Client: An arginine on this target's surface faces both an aspartate and a glutamate of my minibinder. The target is a protein tyrosine phosphatase from Rhizobium radiobacter: MQNGIYRVLFLSRRNSARSVMAEAILNKIGKGRFEAVSAAVDPAPVIEPTVLELLRAADYPIENITPRHFGAFAEAGAADLDFVFTLSDTAAGETLPEWPGLPITSHWRCPDPLLVEGETWERKQAFTQVLTGLERRLNIFISLPFTSLDRMSLQNQIRSLGEGQEA

The starting binder is: SDGMTAAEADAELAELLEQARQLQEEDPDPNSEFNRRLMDLQMSMLMADEDGFRAKLRRYRDLVEARRAQ

Co-folded model of the target and the binder:
């Protein structure tokens, strides 16, 4: 934690949907306690328009979010990280660098809304479901008693988390 | 319960998280049995699918309400 603020990196395959939503959510609901960034294994050229539409409609901050490669956060002089969460299986399987700050890492599997086929409303519903799931997860995350827990206890608890009820 | 919409479950979660926060202020020991059980259920809810989340939310409610009744 630097300056009383936890720094969180969200990683996904493209940095165009899931990790963008996670960054925007945490920067709003965690303002003053958390700063979130996001990155990709293989960055997309742009954020998905549906994601921007949903985030704007819910008044989430999006002005500073752009797809970028995860290497940007491991360069010399990069700010220390406290947490790194992989949201896609691709990101979890990637050979990742040693992050500055030796953050707590965990895999938070998140469905890829881009894989859903169907009518326009069905595809938009897939993005909404991912957004809602991330909102729930991040609201629980920021409610954890970080000031009362030591780093090893946090690391063990968050690392034991996986998709569903993995002990 | 089985009749709750996702929005209703999320609203209850938010209310219970606030009630739990208040209880933690009254008992700030992170190693107390109550605070450890709160943490375990919060972590379990964090990673649950929808059906698992509903079951964990029920257990979380029971824990918070039982403590409030003391």
């Amino acid at each position: 934690m630097q300056n009383g603020i936890y720094r969180v990196l969200f990683l996904s395959r493209r940095n165009s949907a899931r990790s963008v939503m996670a960054e925007a959510i945490l920067n709003k609901i965690g303002k003053g306690r958390f700063e979130a960034v996001s990155a990709a294994v293989d960055p997309a050229p742009v954020i998905e328009p549906t994601v921007l539409e949903l985030l704007r409609a819910a008044d989430y901050p999006i002005e500073n979010i752009t797809p970028r490669h995860f290497g940007a956060f491991a360069e010399a002089g990069a700010a220390d990280l406290d947490f790194v969460f992989t949201l896609s299986d691709t990101a979890a399987g990637e050979t990742l660098p040693e992050w500055p700050g030796l953050p707590i890492t965990s895999h938070w599997r998140c469905p890829d809304p881009l894989l859903v086929e169907g009518e326009t409303w069905e595809r938009k519903q897939a993005f909404t479901q991912v957004l809602t799931g991330l909102e729930r997860r991040l609201n629980i995350f920021i409610s954890l008693p970080f000031t009362s827990l030591d780093r090893m206890s946090l690391q063990n608890q968050i690392r034991s988390l996986g998709e569903g009820q993995e002990a | 319960s089985d009749g709750m919409t996702a929005a209703e479950a999320d609203a209850e979660l938010a209310e219970l998280l606030e009630q739990a926060r208040q209880l933690q202020e009254e008992d700030p020991d992170p190693n107390s049995e109550f605070n450890r059980r709160l943490m375990d259920l919060q972590m379990s809810m964090l990673m649950a699918d929808e059906d698992g989340f509903r079951a964990k939310l029920r257990r979380y409610r029971d824990l918070v309400e039982a403590r409030r009744a003391q």

How do they fit together?

Consultant: All structures and outcomes here come from computation, not measurement. That arginine is the target's R136, which forms salt bridges with binder D10 in helix 1 and E50 in helix 3 and lies against F53. In binder helix 2, L46 nestles among target W108, R137, I140 and F141, with a backbone hydrogen bond to R137. Binder M39 and M43 cover the area around target L144.

Client: What does L13A+M47Y+A48D do to the binder?

Consultant: Predicted binding is weaker than for the starting design, and no reliable pose emerges. Originally, L13 in helix 1 rests on target I140, M47 in the loop after helix 2 meets target W108 and L161, and A48 has no steady partner. Shrinking one hydrophobic contact while reshaping another may spoil the fit.

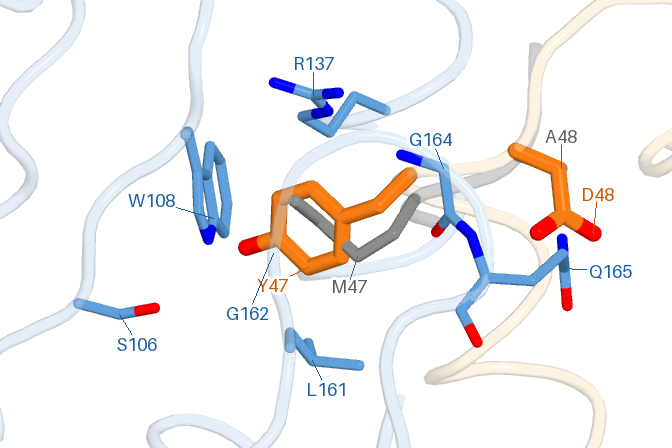
M47Y+A48D near target W108, R137 and L161, with old side chains gray, new ones orange and target residues blue. Here and below, any dashes link polar atoms that lie close in one sampled model; the discussion ignores those that don't recur across predictions.

Client: How about M43Y+E50Q?

Consultant: The pair is predicted to be damaging, and the binder's placement becomes uncertain. M43 fits between target L144, Q157, I158 and L161, where a rigid ring may be awkward. Glutamine at 50 also lacks the charge for a salt bridge with target R136. Either could be responsible.

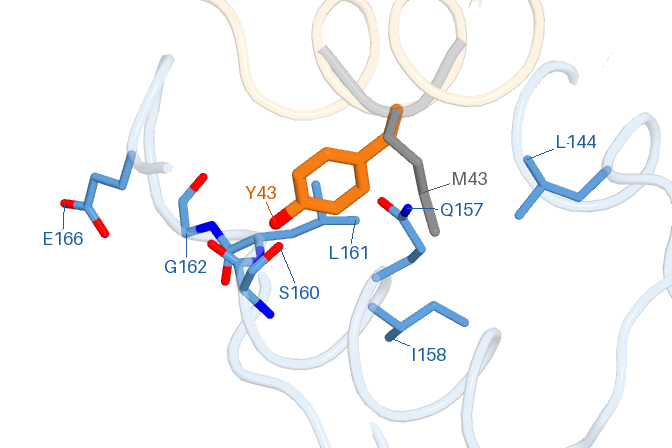
M43Y beside target L144, Q157, I158 and L161.

Client: And Q42Y+S44K, both in helix 2?

Consultant: Predicted binding is much weaker, with no dependable pose. Q42 only grazes target I140, S143, L144 and P145, and S44 has no regular contact, so lost contacts hardly explain it. Tyrosine may be too bulky there.

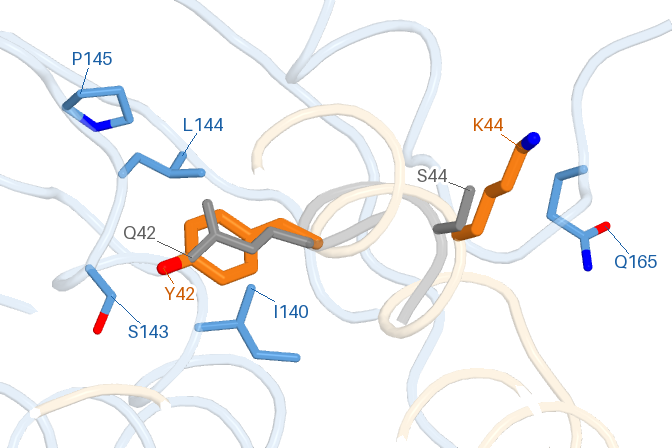
Q42Y+S44K with target I140, S143, L144 and P145.

Client: What happens with L13Y+L46V?

Consultant: It is predicted to be damaging. Y13 merely brushes target I140, and the shorter V46 loses leucine's hold on target W108 and F141, along with the backbone hydrogen bond. The binder shifts: M39 and M43 leave target L144, and binder R21 approaches the like charge of target R33. Valine probably reaches too little of the hydrophobic patch, though Y13 may contribute.

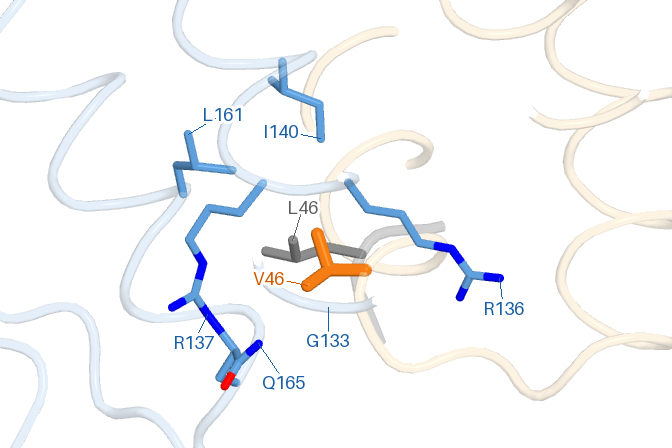
L46V near target R136, R137, I140 and L161.

Client: Where does D10Q+Q42N+S44Y+A48R land?

Consultant: Far below the starting design in predicted binding, with no trustworthy pose. Glutamine cannot keep D10's salt bridge to target R136, and position 42 becomes shorter while staying polar. S44 and A48 have no steady contacts to lose, though an arginine at 48 might be repelled by the target's arginines.

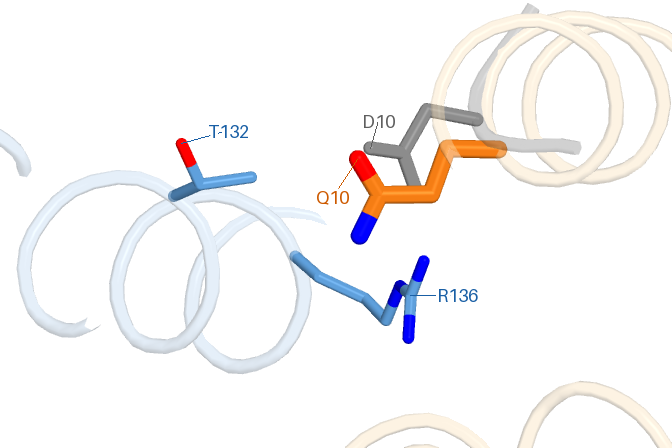
D10Q beside target T132 and R136.

Client: What about D10E+L46K+K56L?

Consultant: This is predicted to be severely damaging, and the complex is poorly defined. D10E keeps its charge, and K56 in helix 3 has no steady target contact. I suspect L46K most, since it brings a positive charge to a hydrophobic patch bordered by target R137, but the trial does not isolate it.

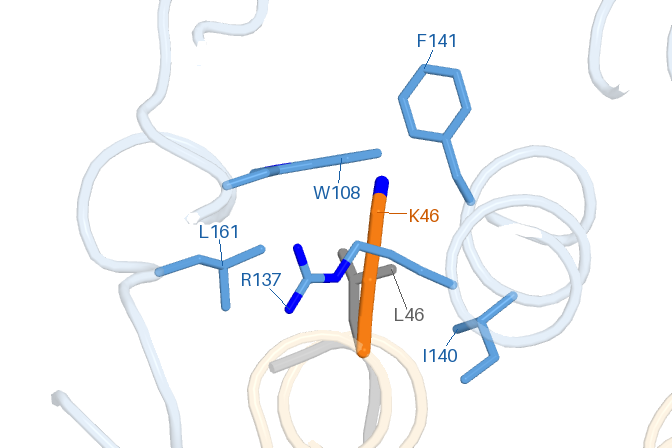
L46K among target W108, R137, I140, F141 and L161.

Client: How does L17F+A48G+D49Q fare?

Consultant: Predicted binding is much weaker, and no convincing pose is found. L17 in helix 1 leans on target S143, where phenylalanine may not fit. A48 and D49 make no lasting target contact, so their mutations could instead act through the shape of their loop.

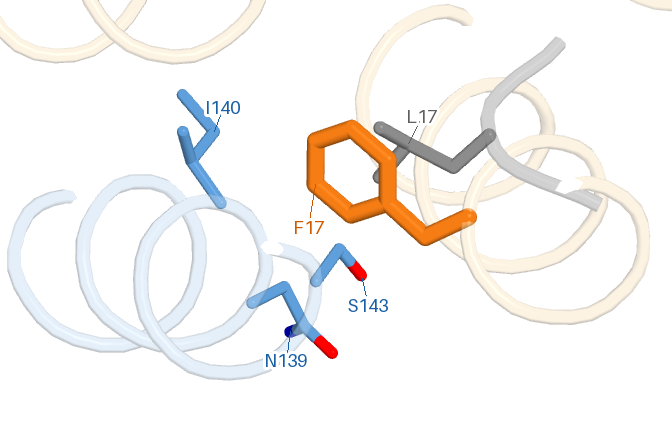
L17F next to target N139, I140 and S143.

Client: And L17P+A48R+E50D?

Consultant: That is predicted to be damaging, with the pose unresolved. Proline replaces the leucine touching target S143 and tends to break a helix. The set also adds a positive charge to the loop and shortens the acid facing target R136, so the cause is unclear.

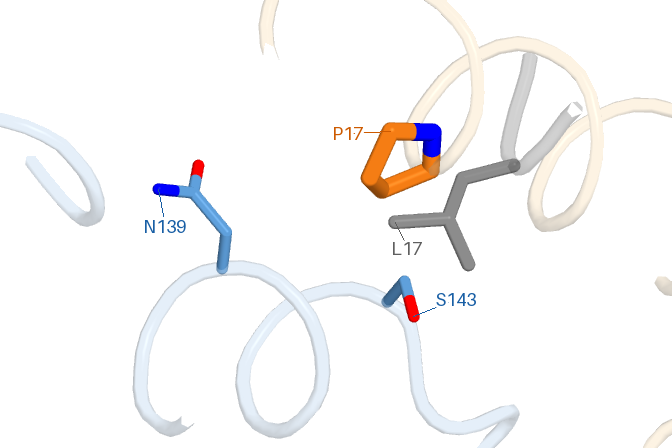
L17P next to target N139 and S143.

Client: What does D10N+Q42L give?

Consultant: Predicted binding is stronger, so this becomes the running best. N10 trades the salt bridge for hydrogen bonds to target R136 and the backbone of target T132, and also lies against R136. L42 settles onto target I140, which glutamine only skimmed, although binder M47 loses target W108. A short amide that both donates and accepts hydrogen bonds, and a leucine on a hydrophobic surface, are each plausible sources of the gain.

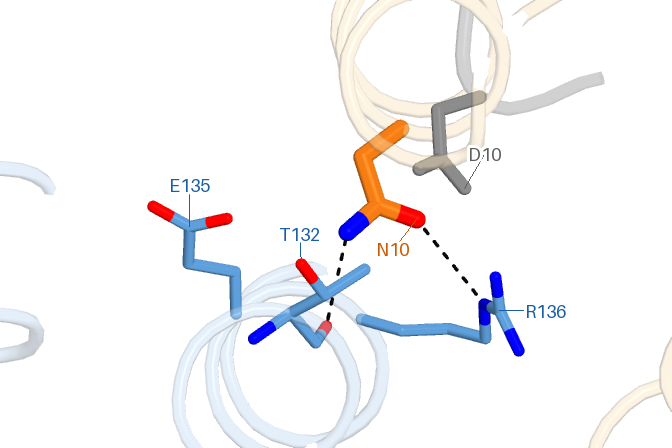
D10N with target T132, E135 and R136.

Client: On that background, what about A6P+A14R+M43L+R59Q?

Consultant: It is predicted to be highly advantageous, and all four mutations join the running best. In helix 1, R14 reaches target N139, which alanine scarcely met, while P6 touches target T132 less than alanine does. L43 keeps target Q157 but eases off L161, and position 59 in helix 3 still has no steady partner. Binder A48 gains a backbone hydrogen bond to target R136. That bond and R14's reach may help, but the contacts only partly explain so large a gain.

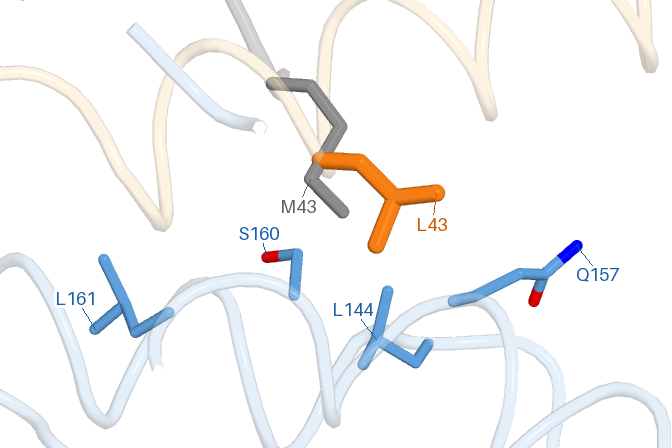
M43L beside target L144, Q157, S160 and L161.

Client: How does L13I+A48W+E50D compare?

Consultant: Predicted binding is much weaker than for the running best. W48 finds new contacts, including target C110, P111 and L134, and D50 keeps the salt bridge to target R136. But the pose shifts: I13 loses target R136 and I140, N10 loses its hydrogen bond to target T132, and L42 leaves target L144. The new contacts seem not to repay the disruption of the old ones.

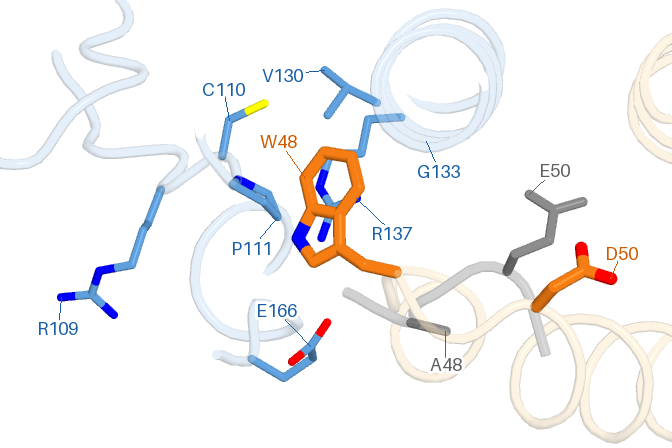
A48W+E50D with target C110, P111, G133 and R137.

Client: What comes of A7E+N31E+M39A?

Consultant: The set is predicted to be advantageous and is carried into the running best. E7 in helix 1 lies against target T132 and hydrogen-bonds to it, where alanine hardly reached. A39 gives up target L149 but keeps P145, and E31, in a loop, has no steady contact. Binder N10 and the backbone of P6 gain hydrogen bonds to target R136, and binder P30 meets target S148, while L13 and A48 let go of R136. A better anchored helix 1 is a reasonable explanation.

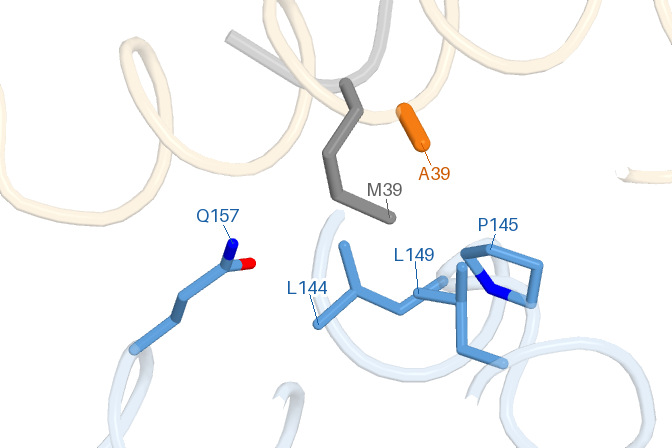
M39A near target L144, P145, L149 and Q157.

Client: And L42Y+L46Q+E50R?

Consultant: Predicted binding falls steeply, and no credible pose remains. L42 covers target I140, S143 and L144, and L46 fills the patch around target W108 and F141, so the mutations bring bulk and polarity to the hydrophobic center. R50 also swaps a salt bridge for likely repulsion from target R136.

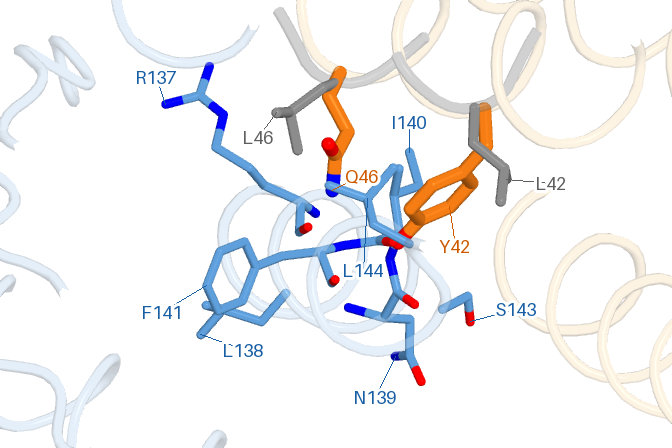
L46Q+L42Y with target R137, I140, F141, S143 and L144.

Client: What is the effect of A9F+L43E?

Consultant: It is predicted to be very damaging. L43 sits against target L144, Q157 and L161, whereas E43 only brushes target L144 and R151. F9 in helix 1 finds no steady partner, where alanine grazes target R136. The binder shifts, and P6 and N10 lose their hydrogen bonds to R136. A charge on that largely hydrophobic surface is the likelier cause.

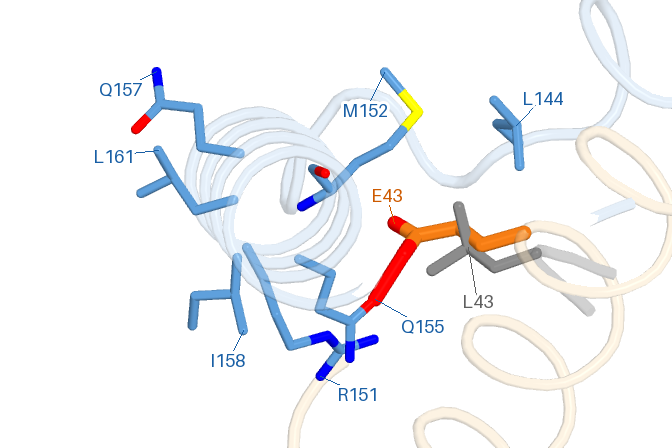
L43E near target L144, R151, Q157 and L161.

Client: How about A9D+E50Y?

Consultant: Predicted binding is weaker. Y50 makes only glancing contact with target R136 in place of the salt bridge, and D9 forms no substitute. Binder P6 and N10 also lose their hydrogen bonds to R136, which suggests that E50 may help hold the arginine in position.

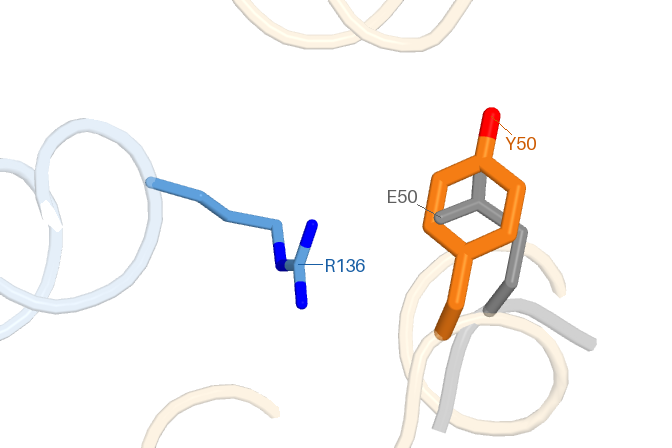
E50Y beside target R136.

Client: What about P6D+L42I+E50D+F53M?

Consultant: These are predicted to be strongly damaging, with no well-defined pose. P6, E50 and F53 all engage target R136, and F53 and L42 both touch target I140. Isoleucine branches closer to the backbone, aspartate is shorter than glutamate, and methionine lacks the flat ring, so several small misfits may add up.

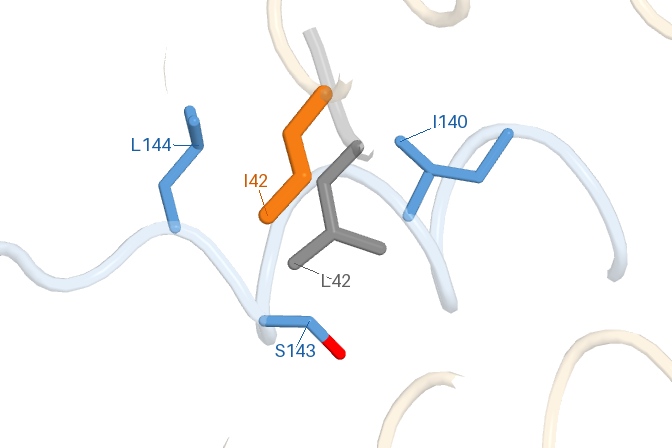
L42I against target I140, S143 and L144.

Client: Which design is best overall?

Consultant: The one carrying A6P+A7E+D10N+A14R+N31E+M39A+Q42L+M43L+R59Q. Its modelled interface is confident, and its predicted binding is much stronger than at the start: SDGMTPEEANAELRELLEQARQLQEEDPDPESEFNRRLADLLLSMLMADEDGFRAKLRQYRDLVEARRAQ

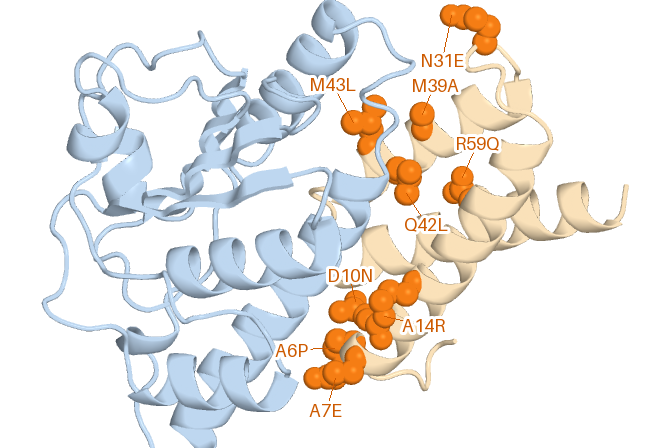
The whole final complex, with the target pale blue, the binder pale orange and side chains that differ from the start as orange spheres.

Client: So what does this target want from a binder?

Consultant: The predictions favor a hydrophobic center with a polar edge, though every trial combines mutations, so individual preferences are inferences. At the center, they favor binder leucines at 42, 43 and 46, covering target W108, I140, F141, L144 and L161, flanked by L13, L17 and M47. Position 39 can be as small as alanine.

At the edge, they favor surrounding target R136 with the binder's E50 charge, N10 amide, F53 ring and P6 backbone, while binder E7 and N10 hydrogen-bond to target T132 and R14 reaches target N139.

They disfavor designs with charged, polar or shorter residues at 46, tyrosine at 42 or 43, glutamate at 43, or proline in the middle of helix 1. Every design replacing binder L13, L17, A48 or E50 also has weaker predicted binding, so the predictions favor leaving those as they are.